# Reading a nanobody interface on an SH3 domain-containing protein, edit by edit

The surface in question combines three kinds of chemistry. There is a cluster of aromatic side chains, a greasy stretch of strand beside it, and a scattering of acidic residues around both. The target is an SH3 domain-containing protein, and the sequence here may be one domain of it. SH3 domains are best known for binding proline-rich peptides.

The binder is a nanobody, a single antibody domain that makes most of its contacts through three loops, CDR1, CDR2 and CDR3. Residues are numbered sequentially along each chain, not by an antibody scheme.

Target sequence: MSVKKYLVVSPHESEFPSPITFRKGAPLVVGEEYEGSEGWDNWFLCSTPGQEPGWVPGQIIERLDGTAGRALDDYTARELDVQEGEVLIGTRALNGWLWCEKSNGSASGWVPLENLKEIPE

Starting binder sequence: QVQLAESGGGLVQPGGSLRLSCSASGGDFEKLTMGWYRQAPGKQRELVASIVYIGIVITNYADSVKGRFTISRDNVEKRVYLEMNNLKPEDTAVYYCNAKYFRSSYWGQGTQVTVSS

This is the structural model for those sequences.
Amino acid sequence: MSVKKYLVVSPHESEFPSPITFRKGAPLVVGEEYEGSEGWDNWFLCSTPGQEPGWVPGQIIERLDGTAGRALDDYTARELDVQEGEVLIGTRALNGWLWCEKSNGSASGWVPLENLKEIPE
Amino acid sequence: QVQLAESGGGLVQPGGSLRLSCSASGGDFEKLTMGWYRQAPGKQRELVASIVYIGIVITNYADSVKGRFTISRDNVEKRVYLEMNNLKPEDTAVYYCNAKYFRSSYWGQGTQVTVSS
């Protein structure tokens, strides 16, 4: 997986202090797909025991029966707080969001791609 | 665009009960994760209870209120309730209604609950 640098062109702050977090194989209750105008397709509201529900990319959900599902990979919904002008390292894009790390390694999390501009190498 | 308005706060004696109500307008109410948070002076805002429908109803409660508080919702009237029983002085706080959908979070203005003898 190649790493790329991104400039934050709009700030982003998380409103969710307890992001859903689980390991591969975790049981999931799989809710409805996100319906918004932002083009963030293939996100599902899920629940796992002991945690507040959160949004999970469909790529990592194995559908079983009814609303039952199972995690295909480790995942956290943690978002990264960023300010305009910061430079981030991005490693994985899913459904309009990018997994980013602060350049000093202090924090990591999801940031909407719309808040970022790729920096050419 | 979700707008929230709380009501039902007030002054109550220890051991008493209150029912908070939150009306919602805008958005698709049935898809929202609804919740109640509280903030006491000098403390951080904390989750009290949350409720969402994802094929089944999922509720969460702070440990400090389990067995005493009950969250519920009325999707027809677009309201969320918090039934608070056996109130204690440590429940004194401003209580906020909250709605979440994906990365969006919406807050009411808050209603004061004061539990004192």

In the starting model, CDR3 covers the aromatic cluster: binder Phe102 sits among target Tyr34, Trp40, Trp43, Trp55 and Trp97, with binder Tyr101 and Arg103 on either side. CDR2 covers the strand, where binder Ile54 meets target Val29, Gly31, Leu45 and Ser47. From CDR1, binder Lys31 forms a salt bridge with target Glu35.

Both the structures and the binding outcomes below are computed estimates; nothing here has been measured. Each round applies its edits to the current lead, the best design so far, and an edit is carried forward only if the result is predicted to be better.

## Round 1: I54L

Q: Binder Ile54, in CDR2, lies against target Val29, Gly31, Leu45 and Ser47. Can I54L be regarded as beneficial for engagement of the target?

A: Yes, it is predicted to be beneficial, and I54L joins the current lead. Leu54 keeps all four contacts and adds target Cys46. Leucine is as greasy as isoleucine but branches differently, so its shape probably suits this strand surface better.

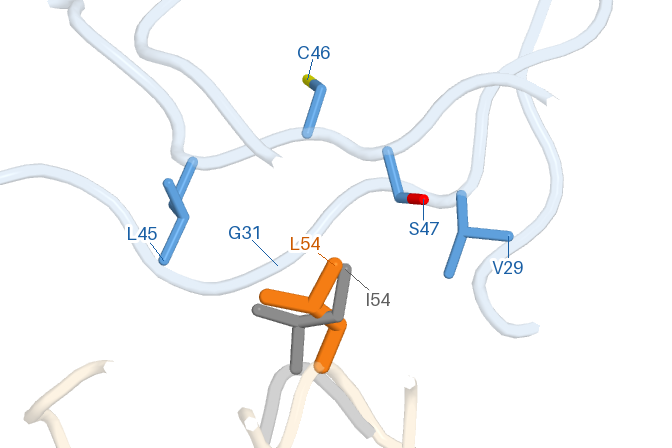
Close-up of I54L, with the old side chain in gray, the new one in orange and target residues Val29, Gly31, Leu45, Cys46 and Ser47 in blue. These views use one predicted model apiece and draw its polar contacts as dashes; the text follows the consensus of the predictions, so the two can differ.

## Round 2: S105N

Q: Binder Ser105, near the end of CDR3, only grazes target Glu15. Is predicted binding gained or reduced with S105N?

A: Gained, so S105N is carried forward. Asn105 now hydrogen-bonds to the backbone of target Glu15 and also rests against Phe16. The likely reason is that asparagine's longer, polar side chain reaches what serine's could not.

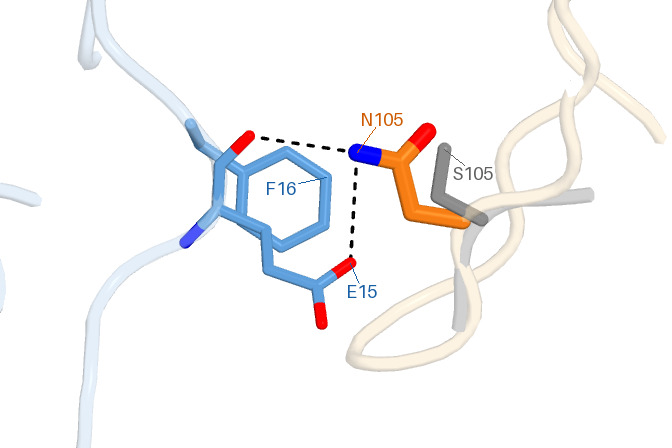
Close-up of S105N with target residues Glu15 and Phe16.

## Round 3: L54I/Y101F/R103Q

Q: L54I restores the original CDR2 residue, giving up Leu54 and its strand contacts. In CDR3, Tyr101 touches target Tyr34 and Trp55 and hydrogen-bonds to the backbone of Glu35, while Arg103 lies on Trp40 and Trp97 and pairs with Glu114. Were the binder to carry L54I/Y101F/R103Q, how would it fare against the target relative to the current lead?

A: Likely far worse, by prediction, and the current lead stands. The model no longer places the binder reliably, so there are no new contacts to interpret. Y101F removes a hydroxyl and R103Q a positive charge, either of which could plausibly hurt, but the three effects cannot be separated here.

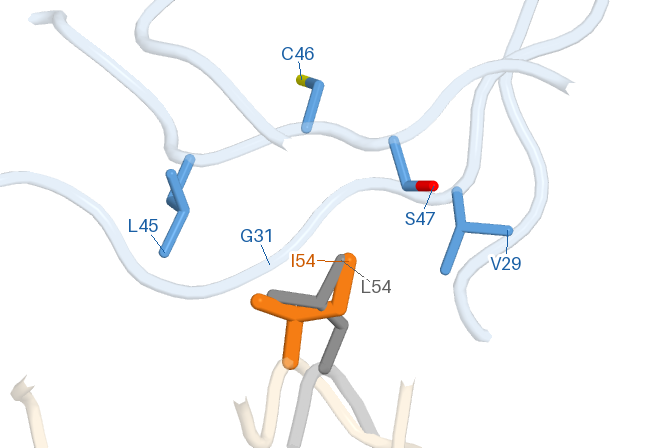
Close-up of L54I with target residues Val29, Gly31, Leu45, Cys46 and Ser47.

## Round 4: K31H/V52F/Y101I

Q: Binder Lys31 in CDR1 forms a salt bridge with target Glu35. Val52 in CDR2 sits on Pro53, and Tyr101 in CDR3 has the contacts described in round 3. Would K31H/V52F/Y101I be considered an affinity-maturing change?

A: No, it is predicted to erode affinity by a large margin, and none of the three is kept. Again the binding pose is too uncertain to read contacts from. Y101I gives up both the aromatic ring and the hydroxyl, a plausible source of loss, though the other two edits may share the blame.

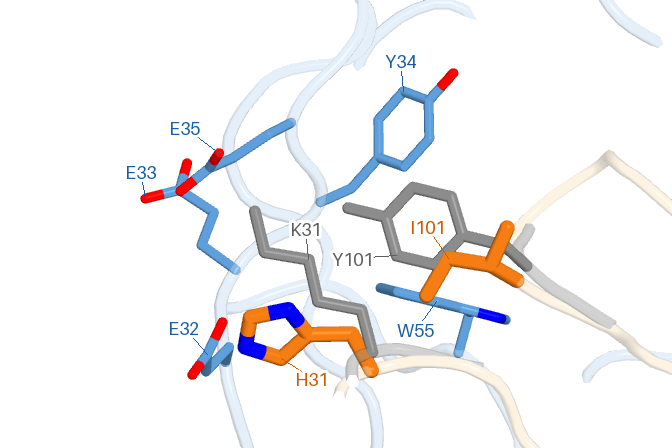
Close-up of Y101I and K31H, with the variant laid onto the earlier design's pose, and target residues Glu32, Glu33, Tyr34, Glu35 and Trp55.

## Round 5: K100L

Q: Binder Lys100, at the start of CDR3, lies against target Phe16. Can K100L be regarded as beneficial for engagement of the target?

A: No, it is predicted to be strongly detrimental, and Lys100 stays. Leu100 still touches Phe16, but other contacts go: binder Tyr37 with Glu52, Phe102 with Trp97, and Asn105 with Phe16. Leucine carries no charge, which is probably a handicap near the target's acidic Glu52.

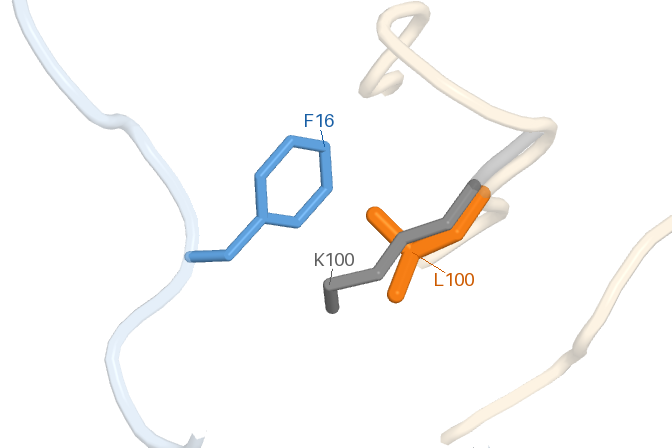
Close-up of K100L with target residue Phe16.

## Round 6: K100R

Q: The same Lys100, still resting on target Phe16, is exchanged for another positively charged residue. Is predicted binding gained or reduced with K100R?

A: Neither; it's essentially unchanged, so the current lead keeps Lys100. Arg100 holds on to Phe16 and adds a salt bridge with target Glu52. Keeping the positive charge probably explains why nothing is lost, but the contacts don't show why the extra salt bridge brings no predicted gain.

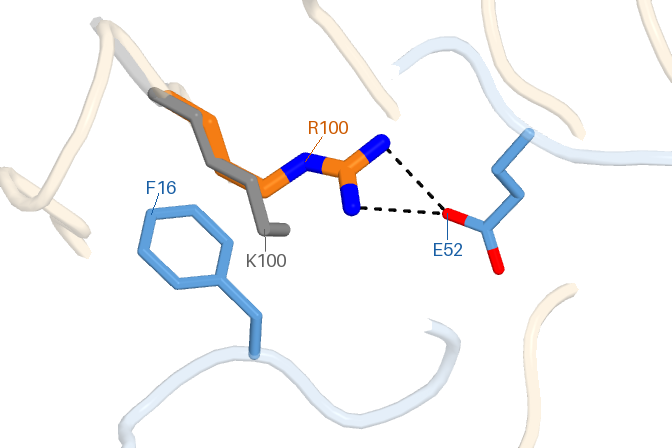
Close-up of K100R with target residues Phe16 and Glu52.

## Round 7: G55Y/F102M/R103Y

Q: Binder Gly55 in CDR2 just brushes target Thr67. Phe102 sits among Tyr34, Trp40, Trp43, Trp55 and Trp97, and Arg103 lies on Trp40 and Trp97 while pairing with Glu114. Were the binder to carry G55Y/F102M/R103Y, how would it fare against the target relative to the current lead?

A: Likely far worse, by prediction, and all three edits are dropped. No trustworthy arrangement of the new side chains emerges. Methionine is greasy but not aromatic, which may matter in a pocket lined with rings, yet the loss can't be assigned to any one edit.

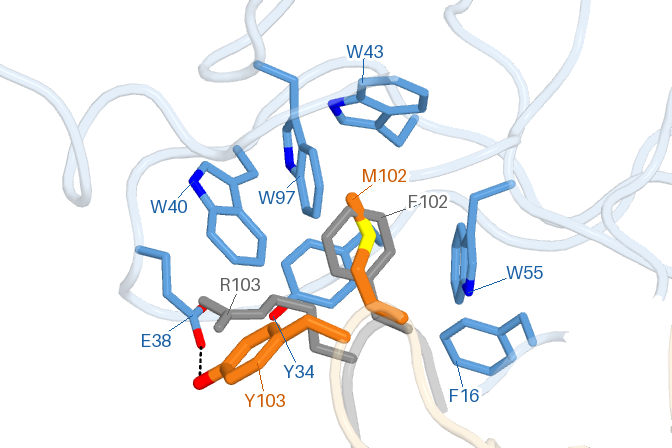
Close-up of F102M and R103Y with target residues Phe16, Tyr34, Glu38, Trp40, Trp43, Trp55 and Trp97.

## Round 8: F102K

Q: Here binder Phe102, surrounded by the target's Tyr34 and four tryptophans, is edited alone. Would F102K be considered an affinity-maturing change?

A: No, it is predicted to erode affinity, and Phe102 is retained. Lys102 keeps only Tyr34 from that cluster. Its side chain hydrogen-bonds to the backbone of target Glu35, and its own backbone bonds to Trp55. Elsewhere, Lys100 gains a salt bridge with Glu52 while Lys31 loses its own with Glu35. The new polar contacts probably don't repay the loss of a greasy aromatic ring among the tryptophans.

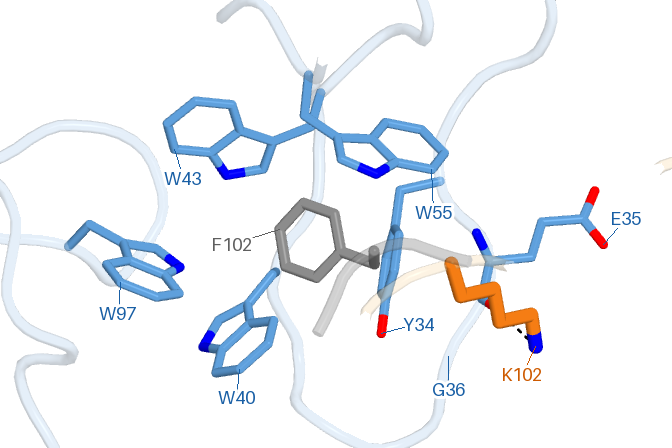
Close-up of F102K with target residues Tyr34, Glu35, Gly36, Trp40, Trp43, Trp55 and Trp97.

## Round 9: K100F

Q: Binder Lys100 lies against target Phe16, an aromatic residue. Can K100F be regarded as beneficial for engagement of the target?

A: No, it is predicted to be detrimental, and the current lead is unchanged. Phe100 does touch Phe16, but binder Phe102 loses its contact with Trp97. As with leucine in round 5, the positive charge near Glu52 is gone, and that is the likely cost.

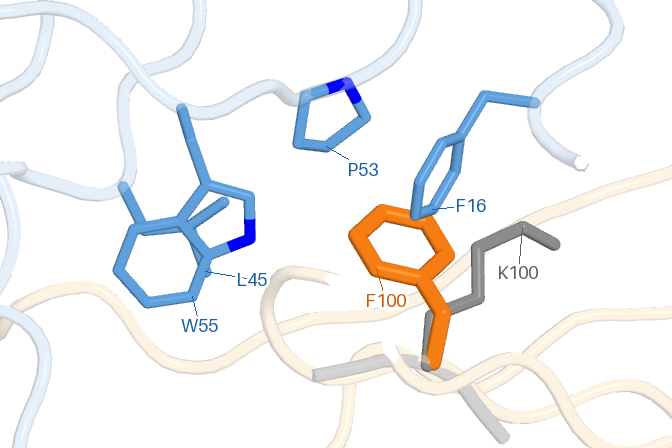
Close-up of K100F with target residues Phe16, Leu45, Pro53 and Trp55.

## Round 10: I58V

Q: Binder Ile58, toward the end of CDR2, touches target Val29 and Ser47. Is predicted binding gained or reduced with I58V?

A: Gained, and I58V enters the current lead. Yet Val58 keeps only Val29 and loses Ser47, while binder Thr33 in CDR1 picks up target Pro53. Valine is smaller, so the neighbourhood may simply settle better around it, but the contacts alone don't explain the improvement.

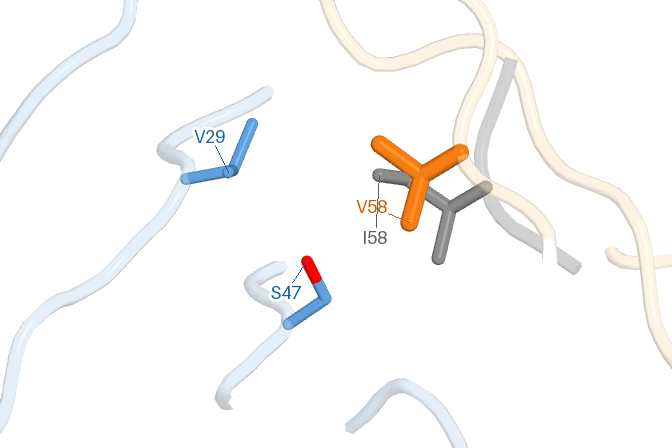
Close-up of I58V with target residues Val29 and Ser47.

## Round 11: L32Y/T33V/K100R

Q: In CDR1, binder Leu32 has no steady contact with the target and Thr33 touches Pro53. In CDR3, Lys100 of the current lead rests on Phe16 and now pairs with Glu52. Were the binder to carry L32Y/T33V/K100R, how would it fare against the target relative to the current lead?

A: Likely better, by prediction, and all three edits are carried forward together. Val33 reaches target Leu45 as well as Pro53, as might be expected of a greasier side chain. Arg100 keeps both earlier contacts and adds a hydrogen bond to the backbone of Pro53. Tyr32 still meets nothing steadily. Binder Ser50 gains a hydrogen bond to Glu52 as Tyr37 loses one. K100R alone was neutral in an earlier lead, but the gain here can't be credited to any single edit.

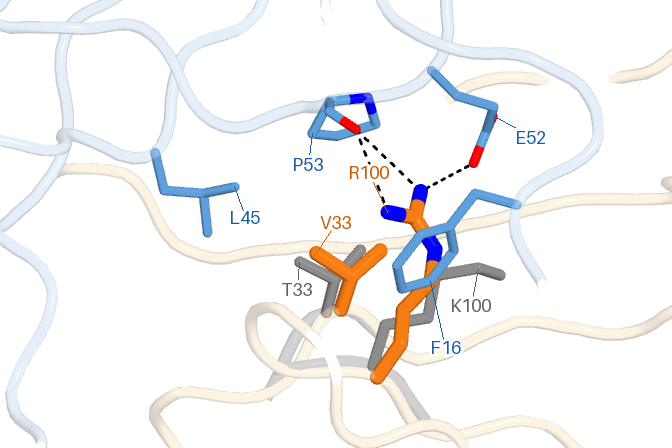
Close-up of K100R and T33V with target residues Phe16, Leu45, Glu52 and Pro53.

## Round 12: S104G

Q: Binder Ser104, in CDR3, makes only a fleeting contact with target Phe16. Would S104G be considered an affinity-maturing change?

A: No, predicted affinity stays flat, and Ser104 remains. Gly104 grazes Phe16 just as lightly. A side chain that contributed so little probably leaves little to lose.

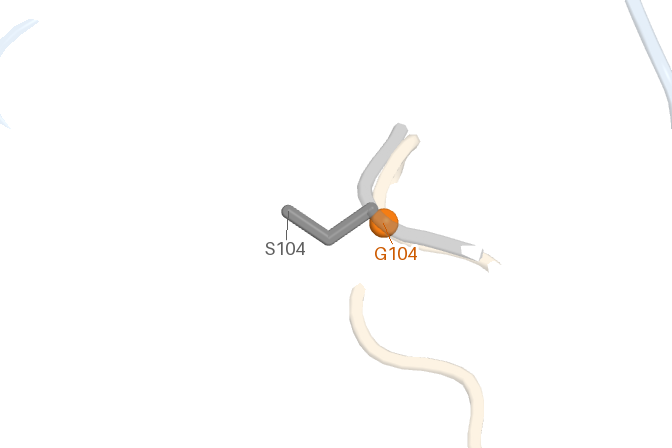
Close-up of S104G, with no target residue close enough to be drawn.

## Round 13: E30K

Q: Binder Glu30, in CDR1, has no steady contact with the target. Can E30K be regarded as beneficial for engagement of the target?

A: No, it is predicted to be inconsequential, and the current lead keeps Glu30. Lys30 finds no steady partner either. Even a full reversal of charge seems to matter little at this position, probably because it lies away from the contacts.

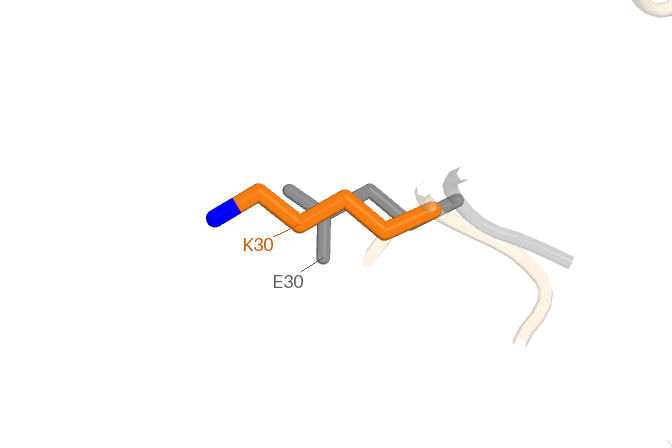
Close-up of E30K, with no target residue close enough to be drawn.

## Round 14: E30K/I56V/V57I

Q: E30K returns alongside two CDR2 edits. Binder Ile56 rests on target Val29, while Val57 has no steady contact. Is predicted binding gained or reduced with E30K/I56V/V57I?

A: Neither; it's about the same, and none of the edits is adopted. Val56 only skims Val29 and Thr67, and positions 30 and 57 remain without steady contacts. All three side chains seem to sit where modest changes are tolerated, though offsetting effects can't be excluded.

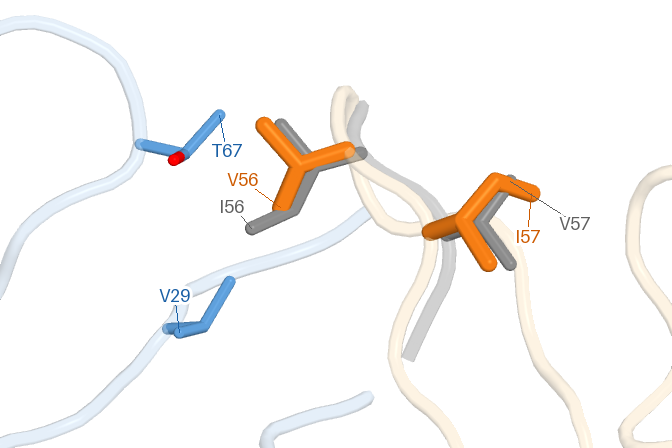
Close-up of I56V and V57I with target residues Val29 and Thr67.

## Round 15: Y101R/S104D/N105S

Q: All three positions are in CDR3. Binder Tyr101 touches target Tyr34 and Trp55 and hydrogen-bonds to the backbone of Glu35, Ser104 grazes Phe16, and Asn105 rests on Glu15 and Phe16. Were the binder to carry Y101R/S104D/N105S, how would it fare against the target relative to the current lead?

A: Likely worse, by prediction, so the current lead stands. Arg101 keeps Tyr34 and Trp55 and gains a salt bridge with target Glu32, but the bond to Glu35 is gone. Asp104 has no steady contact, and Ser105 barely reaches Glu15. N105S reverses the edit that helped in round 2, so it probably contributes to the loss, but its share is not isolated.

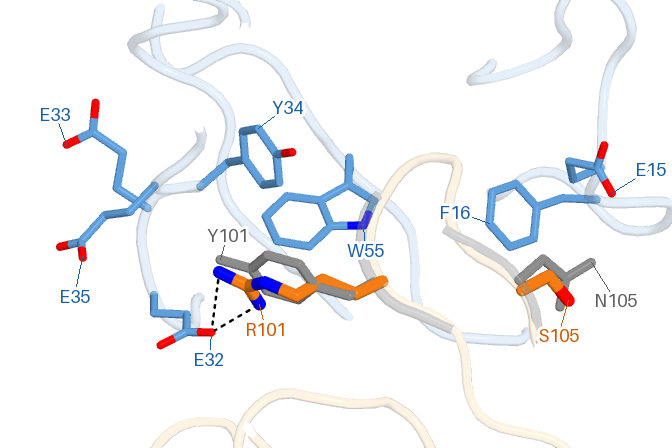
Close-up of Y101R and N105S with target residues Glu15, Phe16, Glu32, Glu33, Tyr34, Glu35 and Trp55.

## Round 16: I56V

Q: Binder Ile56, in CDR2, rests on target Val29, and this time it is edited alone. Would I56V be considered an affinity-maturing change?

A: No, predicted affinity stays flat, and Ile56 is kept. Val56 touches Val29 only lightly. The two side chains are similarly greasy and differ little in size, which probably explains the small effect.

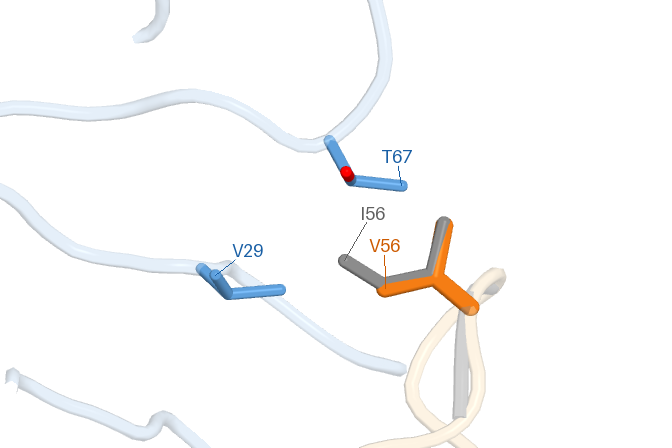
Close-up of I56V with target residues Val29 and Thr67.

## Round 17: S50A/V58A/N105A

Q: In CDR2, binder Ser50 hydrogen-bonds to target Glu52 and Val58 lightly touches Val29 and Ser47. In CDR3, Asn105 rests on Glu15 and Phe16. Can S50A/V58A/N105A be regarded as beneficial for engagement of the target?

A: No, it is predicted to be strongly detrimental, and all three edits are rejected. Ala50 merely brushes Pro53, Ala58 brushes Ser47 and Ala105 brushes Glu15. Arg100 also loses its bond to the backbone of Pro53, although Tyr37 regains one to Glu52. Alanine is small and can't hydrogen-bond through its side chain, so the loss probably reflects several weakened contacts at once.

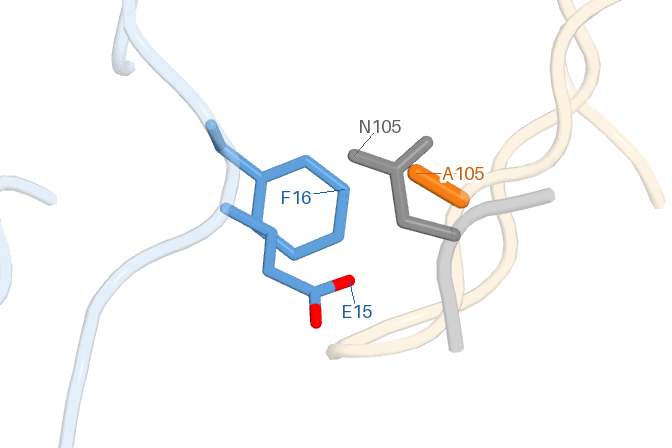
Close-up of N105A with target residues Glu15 and Phe16.

## Round 18: Y53D

Q: Binder Tyr53, in CDR2, has no steady contact with the target. Is predicted binding gained or reduced with Y53D?

A: Neither; it's about the same, and Tyr53 stays. Asp53 makes no steady contact either, so the swap of an aromatic residue for an acidic one probably goes largely unnoticed by the target.

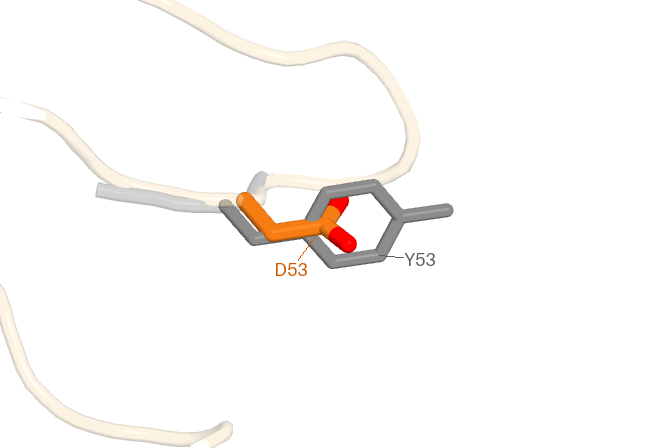
Close-up of Y53D, with no target residue close enough to be drawn.

## The overall best design

The best design is the lead set in round 11. It carries I54L, S105N, I58V, L32Y, T33V and K100R, and it is predicted to bind far better than the starting binder.

Final binder sequence: QVQLAESGGGLVQPGGSLRLSCSASGGDFEKYVMGWYRQAPGKQRELVASIVYLGIVVTNYADSVKGRFTISRDNVEKRVYLEMNNLKPEDTAVYYCNARYFRSNYWGQGTQVTVSS

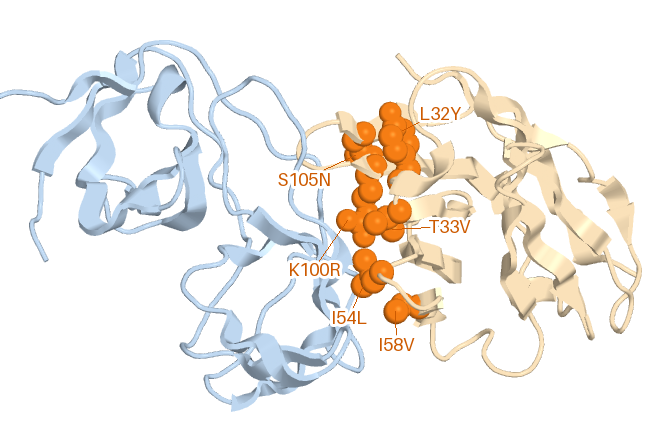
The whole final complex, with the target in pale blue, the binder in pale orange and the side chains that differ from the start as orange spheres.

## What this target wants from a binder

The predictions favor a large aromatic side chain at binder position 102, among target Tyr34, Trp40, Trp43, Trp55 and Trp97. Lysine there is predicted to be worse on its own, and methionine appears only in a combination that fails badly. Beside it, tyrosine at 101 looks worth keeping: phenylalanine, isoleucine and arginine each appear only in losing combinations, so the case is suggestive, not proven. The same caution applies to Arg103 and Lys31.

Position 100 calls for a positive charge near target Glu52. Lysine and arginine both serve, while leucine and phenylalanine lose ground even though they still touch Phe16. Position 105 favors asparagine, which can reach Glu15 and Phe16; serine is predicted to be weaker, and alanine appears only in a losing combination.

Along the strand, the predictions favor leucine at 54 and valine at 58, while 56 accepts isoleucine or valine. Valine at 33, against Leu45 and Pro53, belongs to a winning combination, but its own share is unknown.

What to avoid is trading aromatic character at 102 for charge, giving up the charge at 100, or trimming several contact residues at once. Edits at 30, 53 and 104, where the binder has little or no contact, are predicted to change little when made alone.